The starting design was a 73-residue helical minibinder that lay with its first and third helices against a helical face of a DUF2383 domain-containing protein from Alteromonadaceae.

Target sequence: MSNPNHVEKVSSIIKVLNGGIEFYSDATEKVESQSIKTVFQQMINDKQAAITTLQPFAVAEKGEHEDDSAVAVDIRNMYTKVISSLTSNSDHTFVSQLEEVEDKILAELRDALKEDQPAACTMALNKVLTDMKRNHDQMRALQKSTA

Starting binder sequence: SDEDRERDRRNLEAFLRALFGFVYGFLELDKEEKQEAFARLQAAFDRLAPSDRNEPVLEAMARFREIMEELAR

Here is the predicted structure of the unmutated complex.
């Protein structure tokens, strides 16, 4: 690996993917539609595959600080309770907000690809970008159909 | 009253969007950015209709405020 800054960008993408997995997992428990639960599980599976693809190019970091992780779990639990309590169409609200996760992931991938990356890393990033573009389009379509 | 309902819905949507921005960004944002996101969330909370300030919302805002006060110390 010739440039540690490129490795740091891949690690950042993995963190965003893991954050997305956690939000999809929490939302899956709260949405009412079985078809939406199935889509969310597919999003989780695809992000796990993306992490596996990118892991060889990342600096191995121990997870977030334990305090940060506990705070993040607490915040997410409160978020899902708030959504469920405020909307009669919680499914659409969760879908709309999770579509923004997809936008963030695409932005991070595109930013990493602007950097000069090793050839193998560029190939991995482009494969993940292709897969995440499909996830994004799926979630945008779901956002429209649940509106 | 139809205008009131539309205003209340718009304010609710703004709150939910500010809430998501704070929650999803919390671990990635730096301290100043967290403070700005929380300020936007607080402002959106202040515009909520009274009926939307239910127990889960009040609990969440109180807890987020505690977290942000600890961060500031």
């Amino acid at each position: 690996m010739s440039n540690p800054n490129h490795v740091e960008k891949v690690s950042s993408i993995i963190k965003v993917l893991n954050g997305g997995i956690e939000f999809y997992s929490d939302a899956t428990e709260k949405v009412e539609s079985q078809s939406i639960k199935t889509v969310f599980q597919q999003m989780i599976n695809d992000k796990q595959a993306a992490i596996t693809t990118l892991q060889p190019f990342a600096v191995a970091e121990k997870g977030e600080h334990e305090d940060d992780s506990a705070v993040a779990v607490d915040i997410r639990n409160m978020y899902t309770k708030v959504i469920s309590s405020l909307t009669s169409n919680s499914d659409h609200t969760f879908v709309s907000q999770l579509e923004e996760v997809e936008d963030k992931i695409l932005a991070e991938l595109r930013d990493a690809l602007k950097e000069d990356q090793p050839a193998a890393c560029t190939m991995a990033l482009n494969k993940v970008l292709t897969d995440m573009k499909r996830n994004h389009d799926q979630m945008r379509a779901l956002q429209k159909s649940t509106a | 009253s139809d205008e009131d309902r539309e205003r209340d819905r718009r304010n609710l949507e703004a709150f939910l969007r500010a809430l998501f921005g704070f929650v999803y960004g919390f671990l990635e944002l730096d301290k100043e950015e967290k403070q700005e996101a929380f300020a936007r969330l607080q402002a959106a909370f202040d515009r909520l209709a009274p009926s939307d300030r239910n127990e889960p919302v009040l609990e969440a805002m109180a807890r987020f405020r505690e977290i942000m006060e600890e961060l500031a110390r």

From helix 1, binder Phe20, Val23 and Tyr24 covered a patch formed by target Phe23, Tyr79 and Val101. Helix 3 ran along target Ile75, Met78 and Val82, while binder Leu12, Phe15, Asp52 and Val57 gathered around target Leu86. All structures and binding effects described here were predicted by computation, and none was measured at the bench. Each variant was built from the best design so far, called the reference, and compared with it.

The first variant combined E28M in helix 1 with R63P in helix 3 and was predicted to bind far more weakly. Binder Glu28 had sat near the like charge of target Glu108, and binder Arg63 had formed a salt bridge with target Asp74 while resting on Met78. The variant could not be placed reliably on the target. Proline lacks the backbone NH needed within a helix and was the likelier cause, though the mutations were not separated.

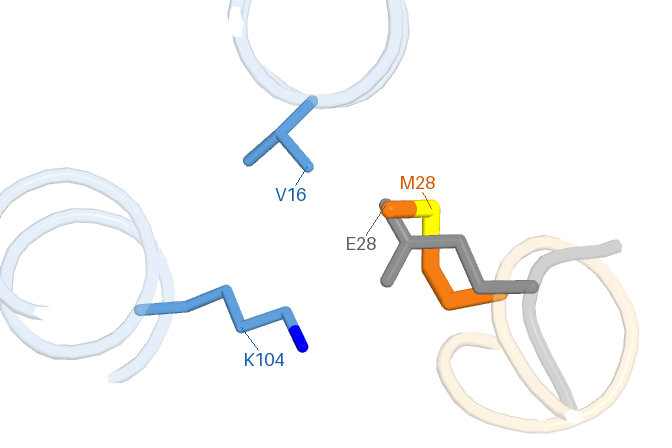
E28M laid onto the reference pose near target Val16 and Lys104, with the old side chain gray, the new one orange and target residues blue. Each close-up shows one of several predicted models, with close polar atoms joined by dashes; only those that persist from model to model count as bonds in the text.

Y24F with F26Y, both in helix 1, scored level with the reference and was not kept. Without its hydroxyl, binder residue 24 still met target Phe23, Val101 and Lys104, though no longer Gly19. Binder Tyr26 covered target Val71 and Ile75 as phenylalanine had. Both rings seemed to do much the same work as before.

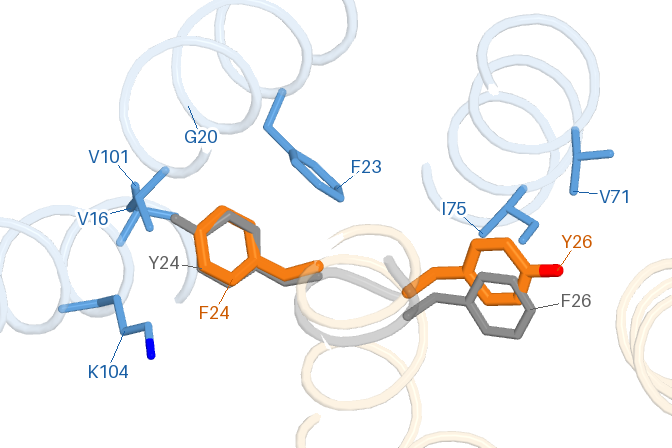
Y24F and F26Y with target Phe23, Val71, Ile75, Val101 and Lys104.

Y24W left predicted binding about unchanged, so the starting design remained the reference. The larger ring gave up the tyrosine's packing and only grazed target Arg76. Binder Leu16, Arg17 and Phe20 also lost their respective contacts with target Gln97, Glu100 and Phe23. The contacts did not explain why these losses cost so little.

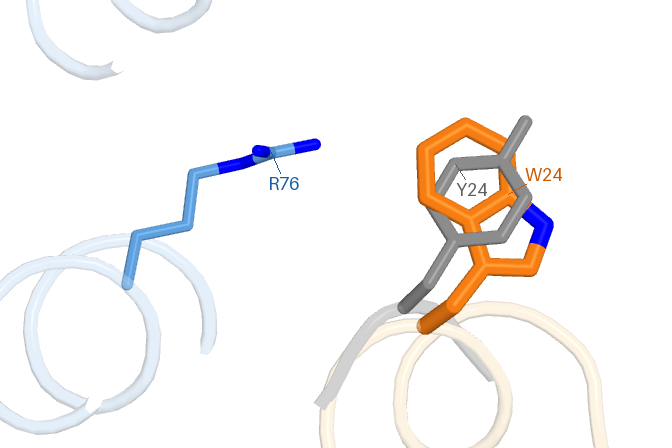
Y24W beside target Arg76, with the old binder laid onto the new pose.

E28I was predicted to improve binding and became the reference. In place of a carboxylate near target Glu108, the binder now offered a hydrophobic side chain to target Lys15 and Val16. Relief of charge repulsion and added packing probably both contributed, outweighing the loss of a salt bridge between binder Arg17 and target Glu100.

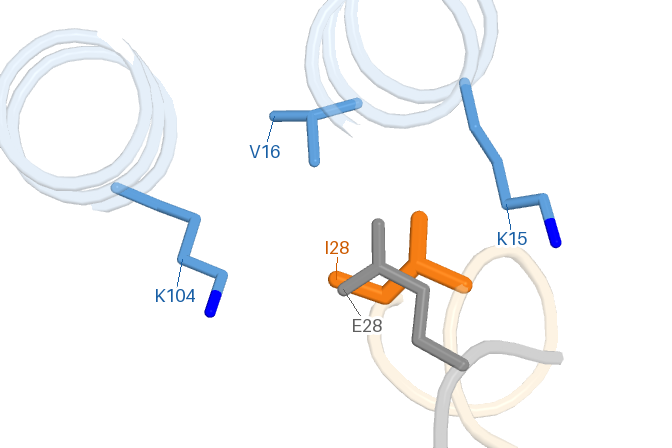
E28I with target Lys15, Val16 and Lys104.

The next variant paired Y24F with P56I in helix 3 and was predicted to bind more tightly, so both mutations were carried forward. Binder Tyr24 had been hydrogen-bonded to the backbone of target Val16. Phe24 instead packed against that valine, kept target Gly19, Phe23 and Val101, and left Lys104. Binder Ile56 touched target Lys81, Val82 and Ser85, as proline had, while binder Val57 lost contact with Val82. Isoleucine may have filled this site better or steadied the helix, but neither mutation was tested alone.

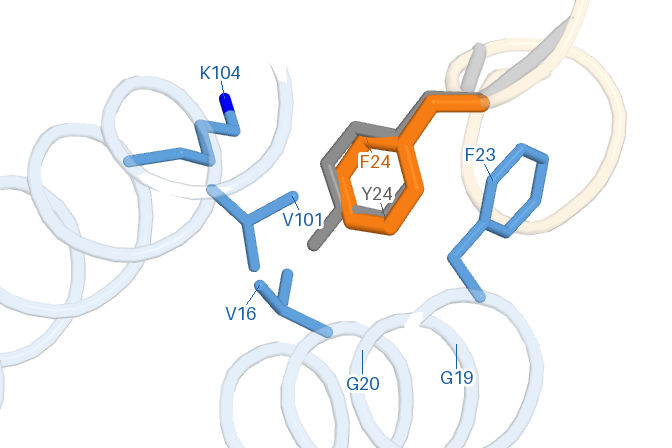
Y24F among target Val16, Gly19, Phe23, Val101 and Lys104.

I28D scored below this new reference. Binder Ile28 had been lying against target Val16 and Lys104. Aspartate kept the valine contact and formed a salt bridge with the lysine, but it also returned a negative charge to the vicinity of target Glu108. The ion pair apparently could not repay that repulsion and the cost of partly removing a carboxylate from water.

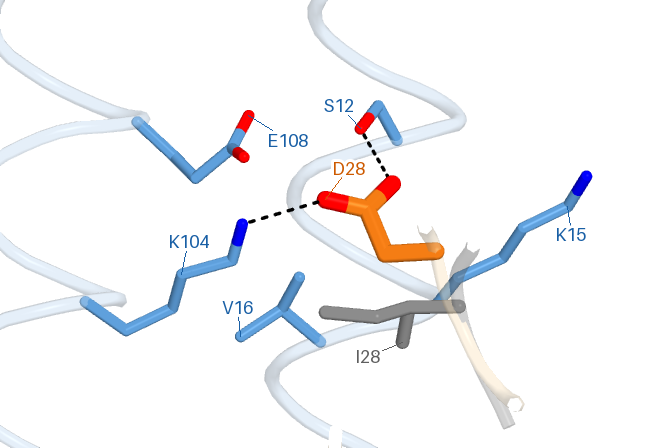
I28D with target Lys15, Val16, Lys104 and Glu108.

The calculation disfavored L16V, in helix 1. Binder Leu16 had made a backbone hydrogen bond to target Gln97, whereas valine lacked this bond and touched target Ile83. Since both residues have the same backbone groups, the effect was probably indirect. A shorter, beta-branched side chain is less suited to a helix and may have changed how this turn sat.

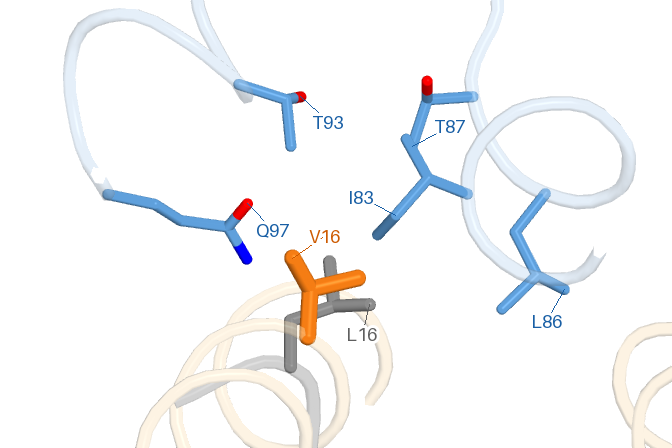
L16V with target Ile83, Leu86 and Gln97.

L16N, at the same position, was predicted to impair binding severely. Asparagine formed a hydrogen bond to target Asn89, but the backbone bond to target Gln97 disappeared again. Farther along, binder Leu27 left target Phe23 and binder Phe24 picked up target Lys104. A polar amide seemed a poor match for the hydrophobic surroundings of target Ile83 and Leu86, even with a bonding partner available.

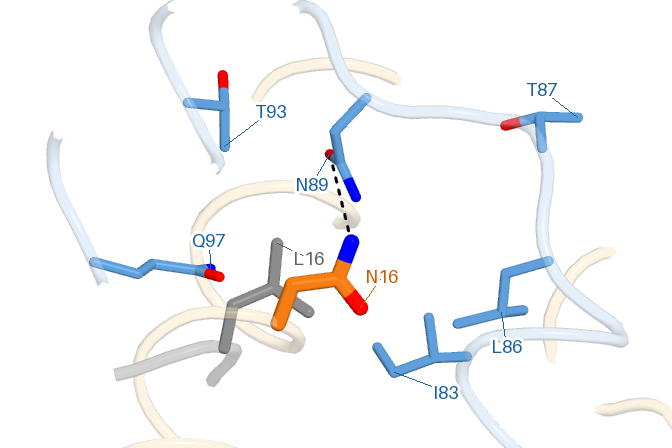
L16N with target Ile83, Leu86, Asn89 and Gln97.

In helix 3, A60Y was expected to hurt binding. Alanine had touched only target Met78, and tyrosine reached Lys81 and Val82 as well. Binder Phe22 gained contact with target Ile75 and binder Asn54 bonded to the backbone of target Ser85, but the salt bridge from binder Arg63 to target Asp74 was lost. The bulky ring may have disturbed a close fit between the helices at a cost the added contacts did not cover.

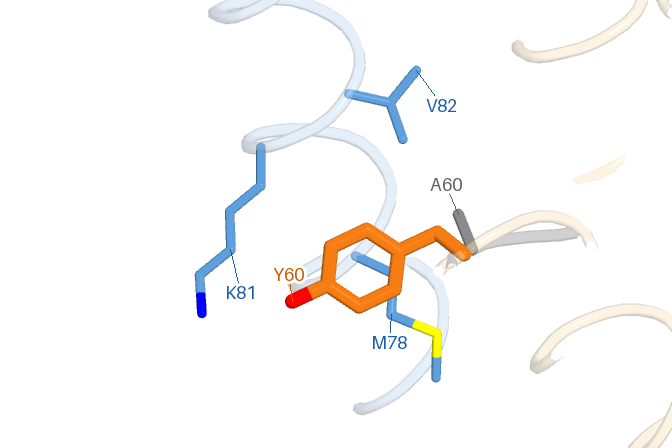
A60Y against target Met78, Lys81 and Val82.

L19V, in helix 1, made no clear difference to predicted binding and was set aside. The shorter side chain stayed on target Tyr79 but no longer reached Val82, while binder Leu16 gained contact with target Leu86. The loss and the gain may have roughly balanced.

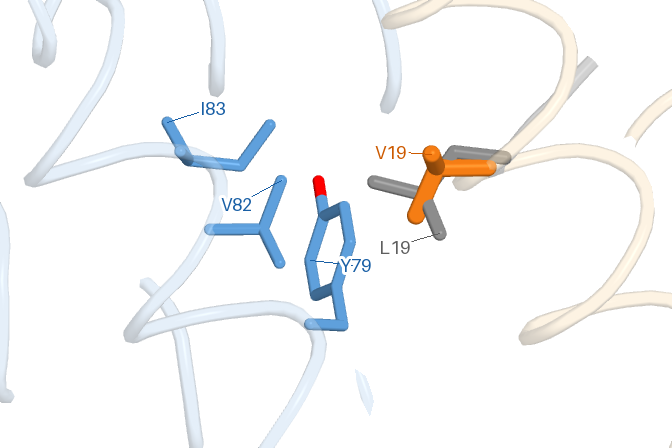
L19V with target Tyr79, Val82 and Ile83.

V23A, one turn along, was favored by the calculation and joined the reference. Binder Val23 had touched target Phe23, Ile75 and Tyr79. Alanine kept both aromatic partners and released Ile75, which binder Phe22 now contacted. A lone methyl group may have let the helix settle more comfortably against the rings, and alanine's strong helix preference could also have helped.

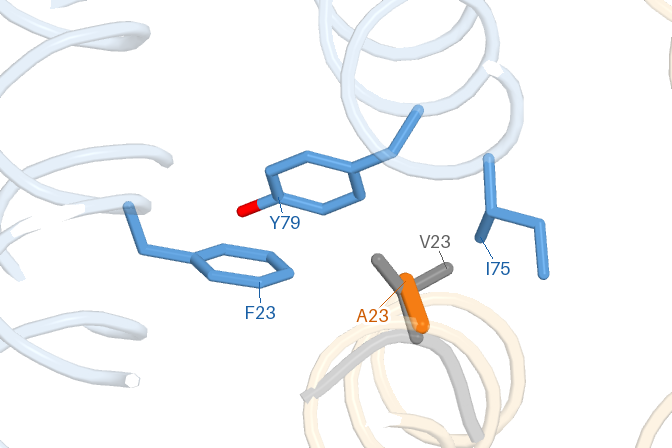
V23A with target Phe23, Ile75 and Tyr79.

A variant carrying L16K and F22L, both in helix 1, was predicted to bind more weakly. Binder Lys16 kept the backbone bond to target Gln97 but traded Leu86 for Ile83. Binder Leu22 found no lasting partner where phenylalanine had reached target Ile75. Elsewhere, binder Leu19 gained target Ile83 and binder Asp52 lost target Leu86. Either the charge beside a hydrophobic patch or the missing ring could have been responsible.

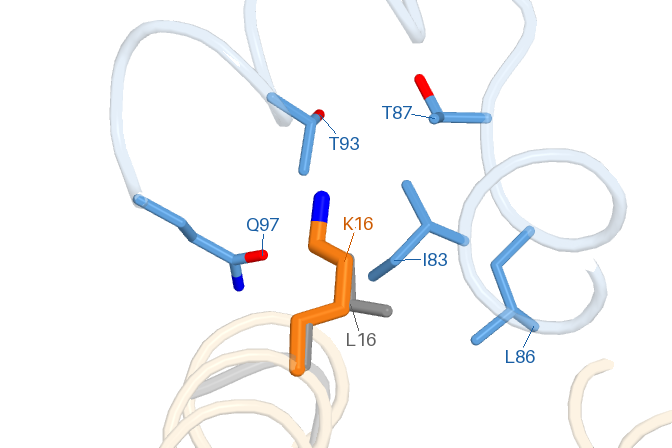
L16K with target Ile83, Leu86 and Gln97.

R17K, also in helix 1, was about neutral in the calculation and was not adopted. Arginine had only brushed target Gln97, whereas lysine formed a salt bridge with target Glu100. Ion pairs open to water often yield little net energy, which may be why this one brought no evident benefit.

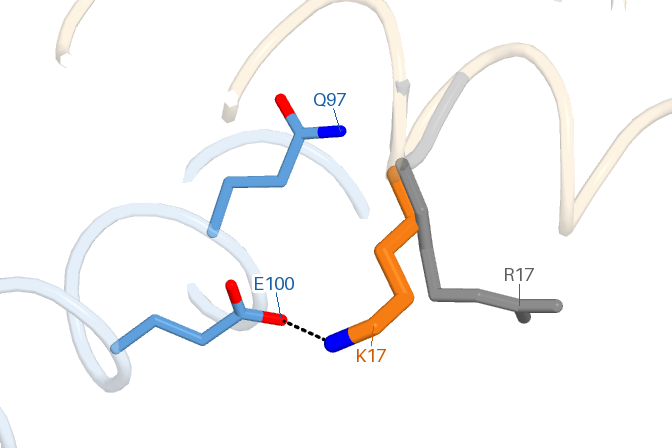
R17K beside target Gln97 and Glu100.

F20S scored far below the reference. The binder's ring had lain among target Phe23, Tyr79, Gln97 and Val101, and serine replaced all of that packing with a hydrogen bond to Gln97. Binder Leu16, Leu27 and Ile28 also lost their respective contacts with target Gln97, Phe23 and Lys15, although binder Phe24 gained target Lys104. Such widespread changes suggested that Phe20 anchored helix 1.

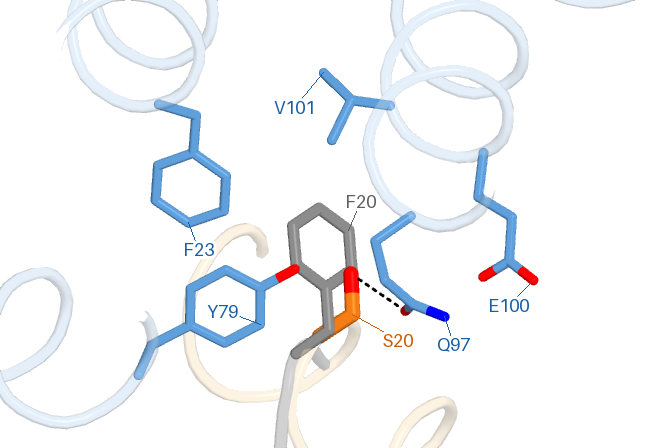
F20S among target Phe23, Tyr79, Gln97 and Val101.

With L16M, the binder was predicted to bind about as tightly as before, and leucine was retained. Methionine preserved both the contact with target Leu86 and the backbone bond to Gln97. It reached target Ile83 too, as did binder Leu19, while binder Asp52 came away from Leu86. A long, nonpolar, helix-friendly side chain thus appeared able to stand in for leucine.

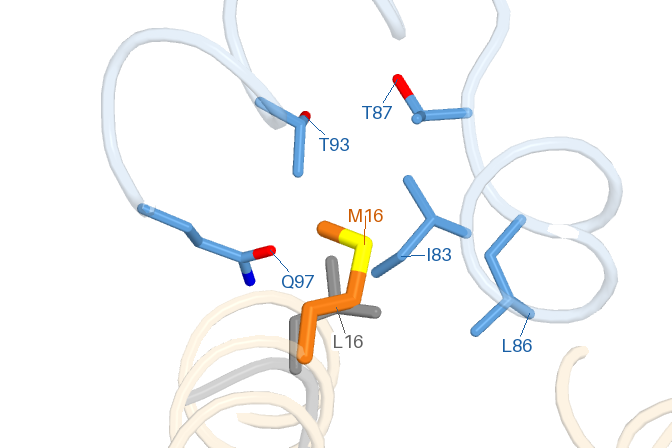
L16M with target Ile83, Leu86 and Gln97.

Combining F15Y in helix 1 with I67L in helix 3 was expected to hurt binding greatly. Binder Phe15 had rested on target Leu86, and binder Ile67 on target Val71 and Ile75. No trustworthy arrangement of the complex emerged, leaving no new contacts to interpret. A buried hydroxyl or altered branching might have upset the packing, but the effect could not be assigned to either mutation.

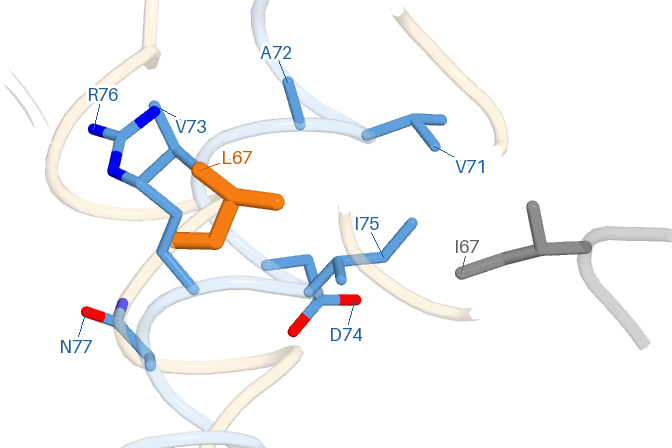
I67L laid onto the reference pose near target Val71, Asp74 and Ile75.

F24Y together with the loop mutation D52E was strongly disfavored by the calculation. Binder residue 24 left target Val16, Gly19, Phe23 and Val101, instead hydrogen-bonding to Arg76 and Gln97 and lying against Arg76 and Tyr79. Binder Glu52 made no consistent contact where aspartate had touched target Leu86. Binder Leu16 lost its bond to target Gln97, and binder Phe20 lost target Phe23 and Gln97. This pattern suggested a shifted pose. Tyrosine had occupied the original site in earlier designs, so its hydroxyl alone could not be blamed.

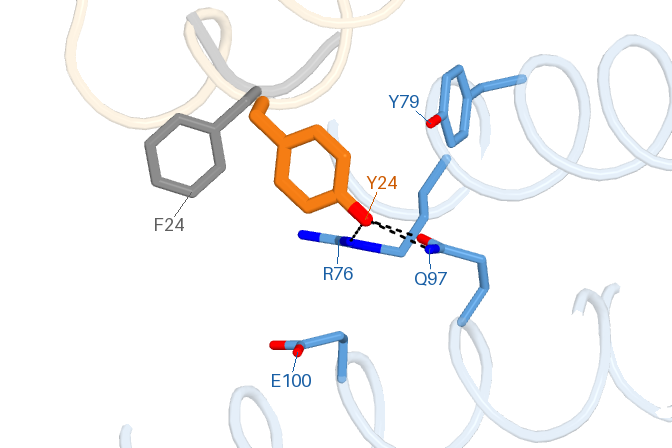
F24Y with target Arg76, Tyr79 and Gln97, the old binder laid onto the new pose.

The best design overall carried E28I, Y24F, P56I and V23A, and it was predicted to bind far more tightly than the start, with a confidently modelled interface.

Final binder sequence: SDEDRERDRRNLEAFLRALFGFAFGFLILDKEEKQEAFARLQAAFDRLAPSDRNEIVLEAMARFREIMEELAR

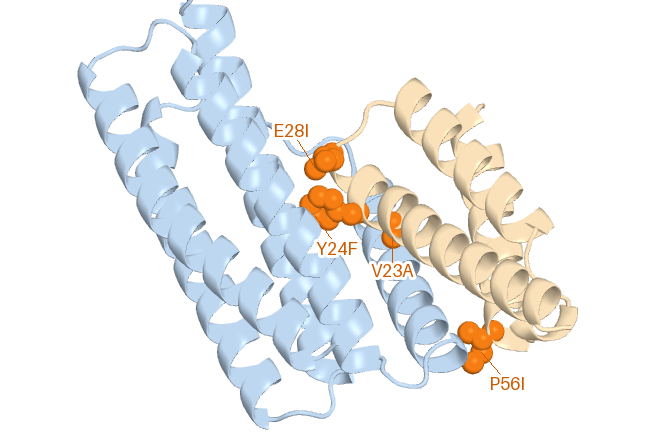
The whole final complex, with the target pale blue, the binder pale orange and side chains that differ from the start as orange spheres.

Against this target, the predictions favored a largely hydrophobic helix 1 with side chains sized to the surface. That meant an aromatic ring at binder position 20 for target Phe23, Tyr79 and Val101, a small alanine at 23, and leucine or methionine at 16 near target Leu86, with the backbone bond to Gln97 intact. At binder position 28, near target Val16 and Glu108, isoleucine was preferred to either acidic residue. Binder Phe24 and Ile56 were favored as a pair, while positions 17 and 19 tolerated conservative changes. On helix 3, the favored design kept a small Ala60 against target Met78, Arg63 paired with target Asp74, and hydrophobic Phe64 and Ile67 over target Ile75, though only Ala60 was varied alone.

The calculations argued against a small polar residue at binder position 20, valine or asparagine at 16, negative charge at 28 and a bulky ring at 60. They also disfavored the pairs E28M with R63P, L16K with F22L, F15Y with I67L, and F24Y with D52E. Overall, well-fitted nonpolar packing did more for predicted binding than an added hydrogen bond or salt bridge.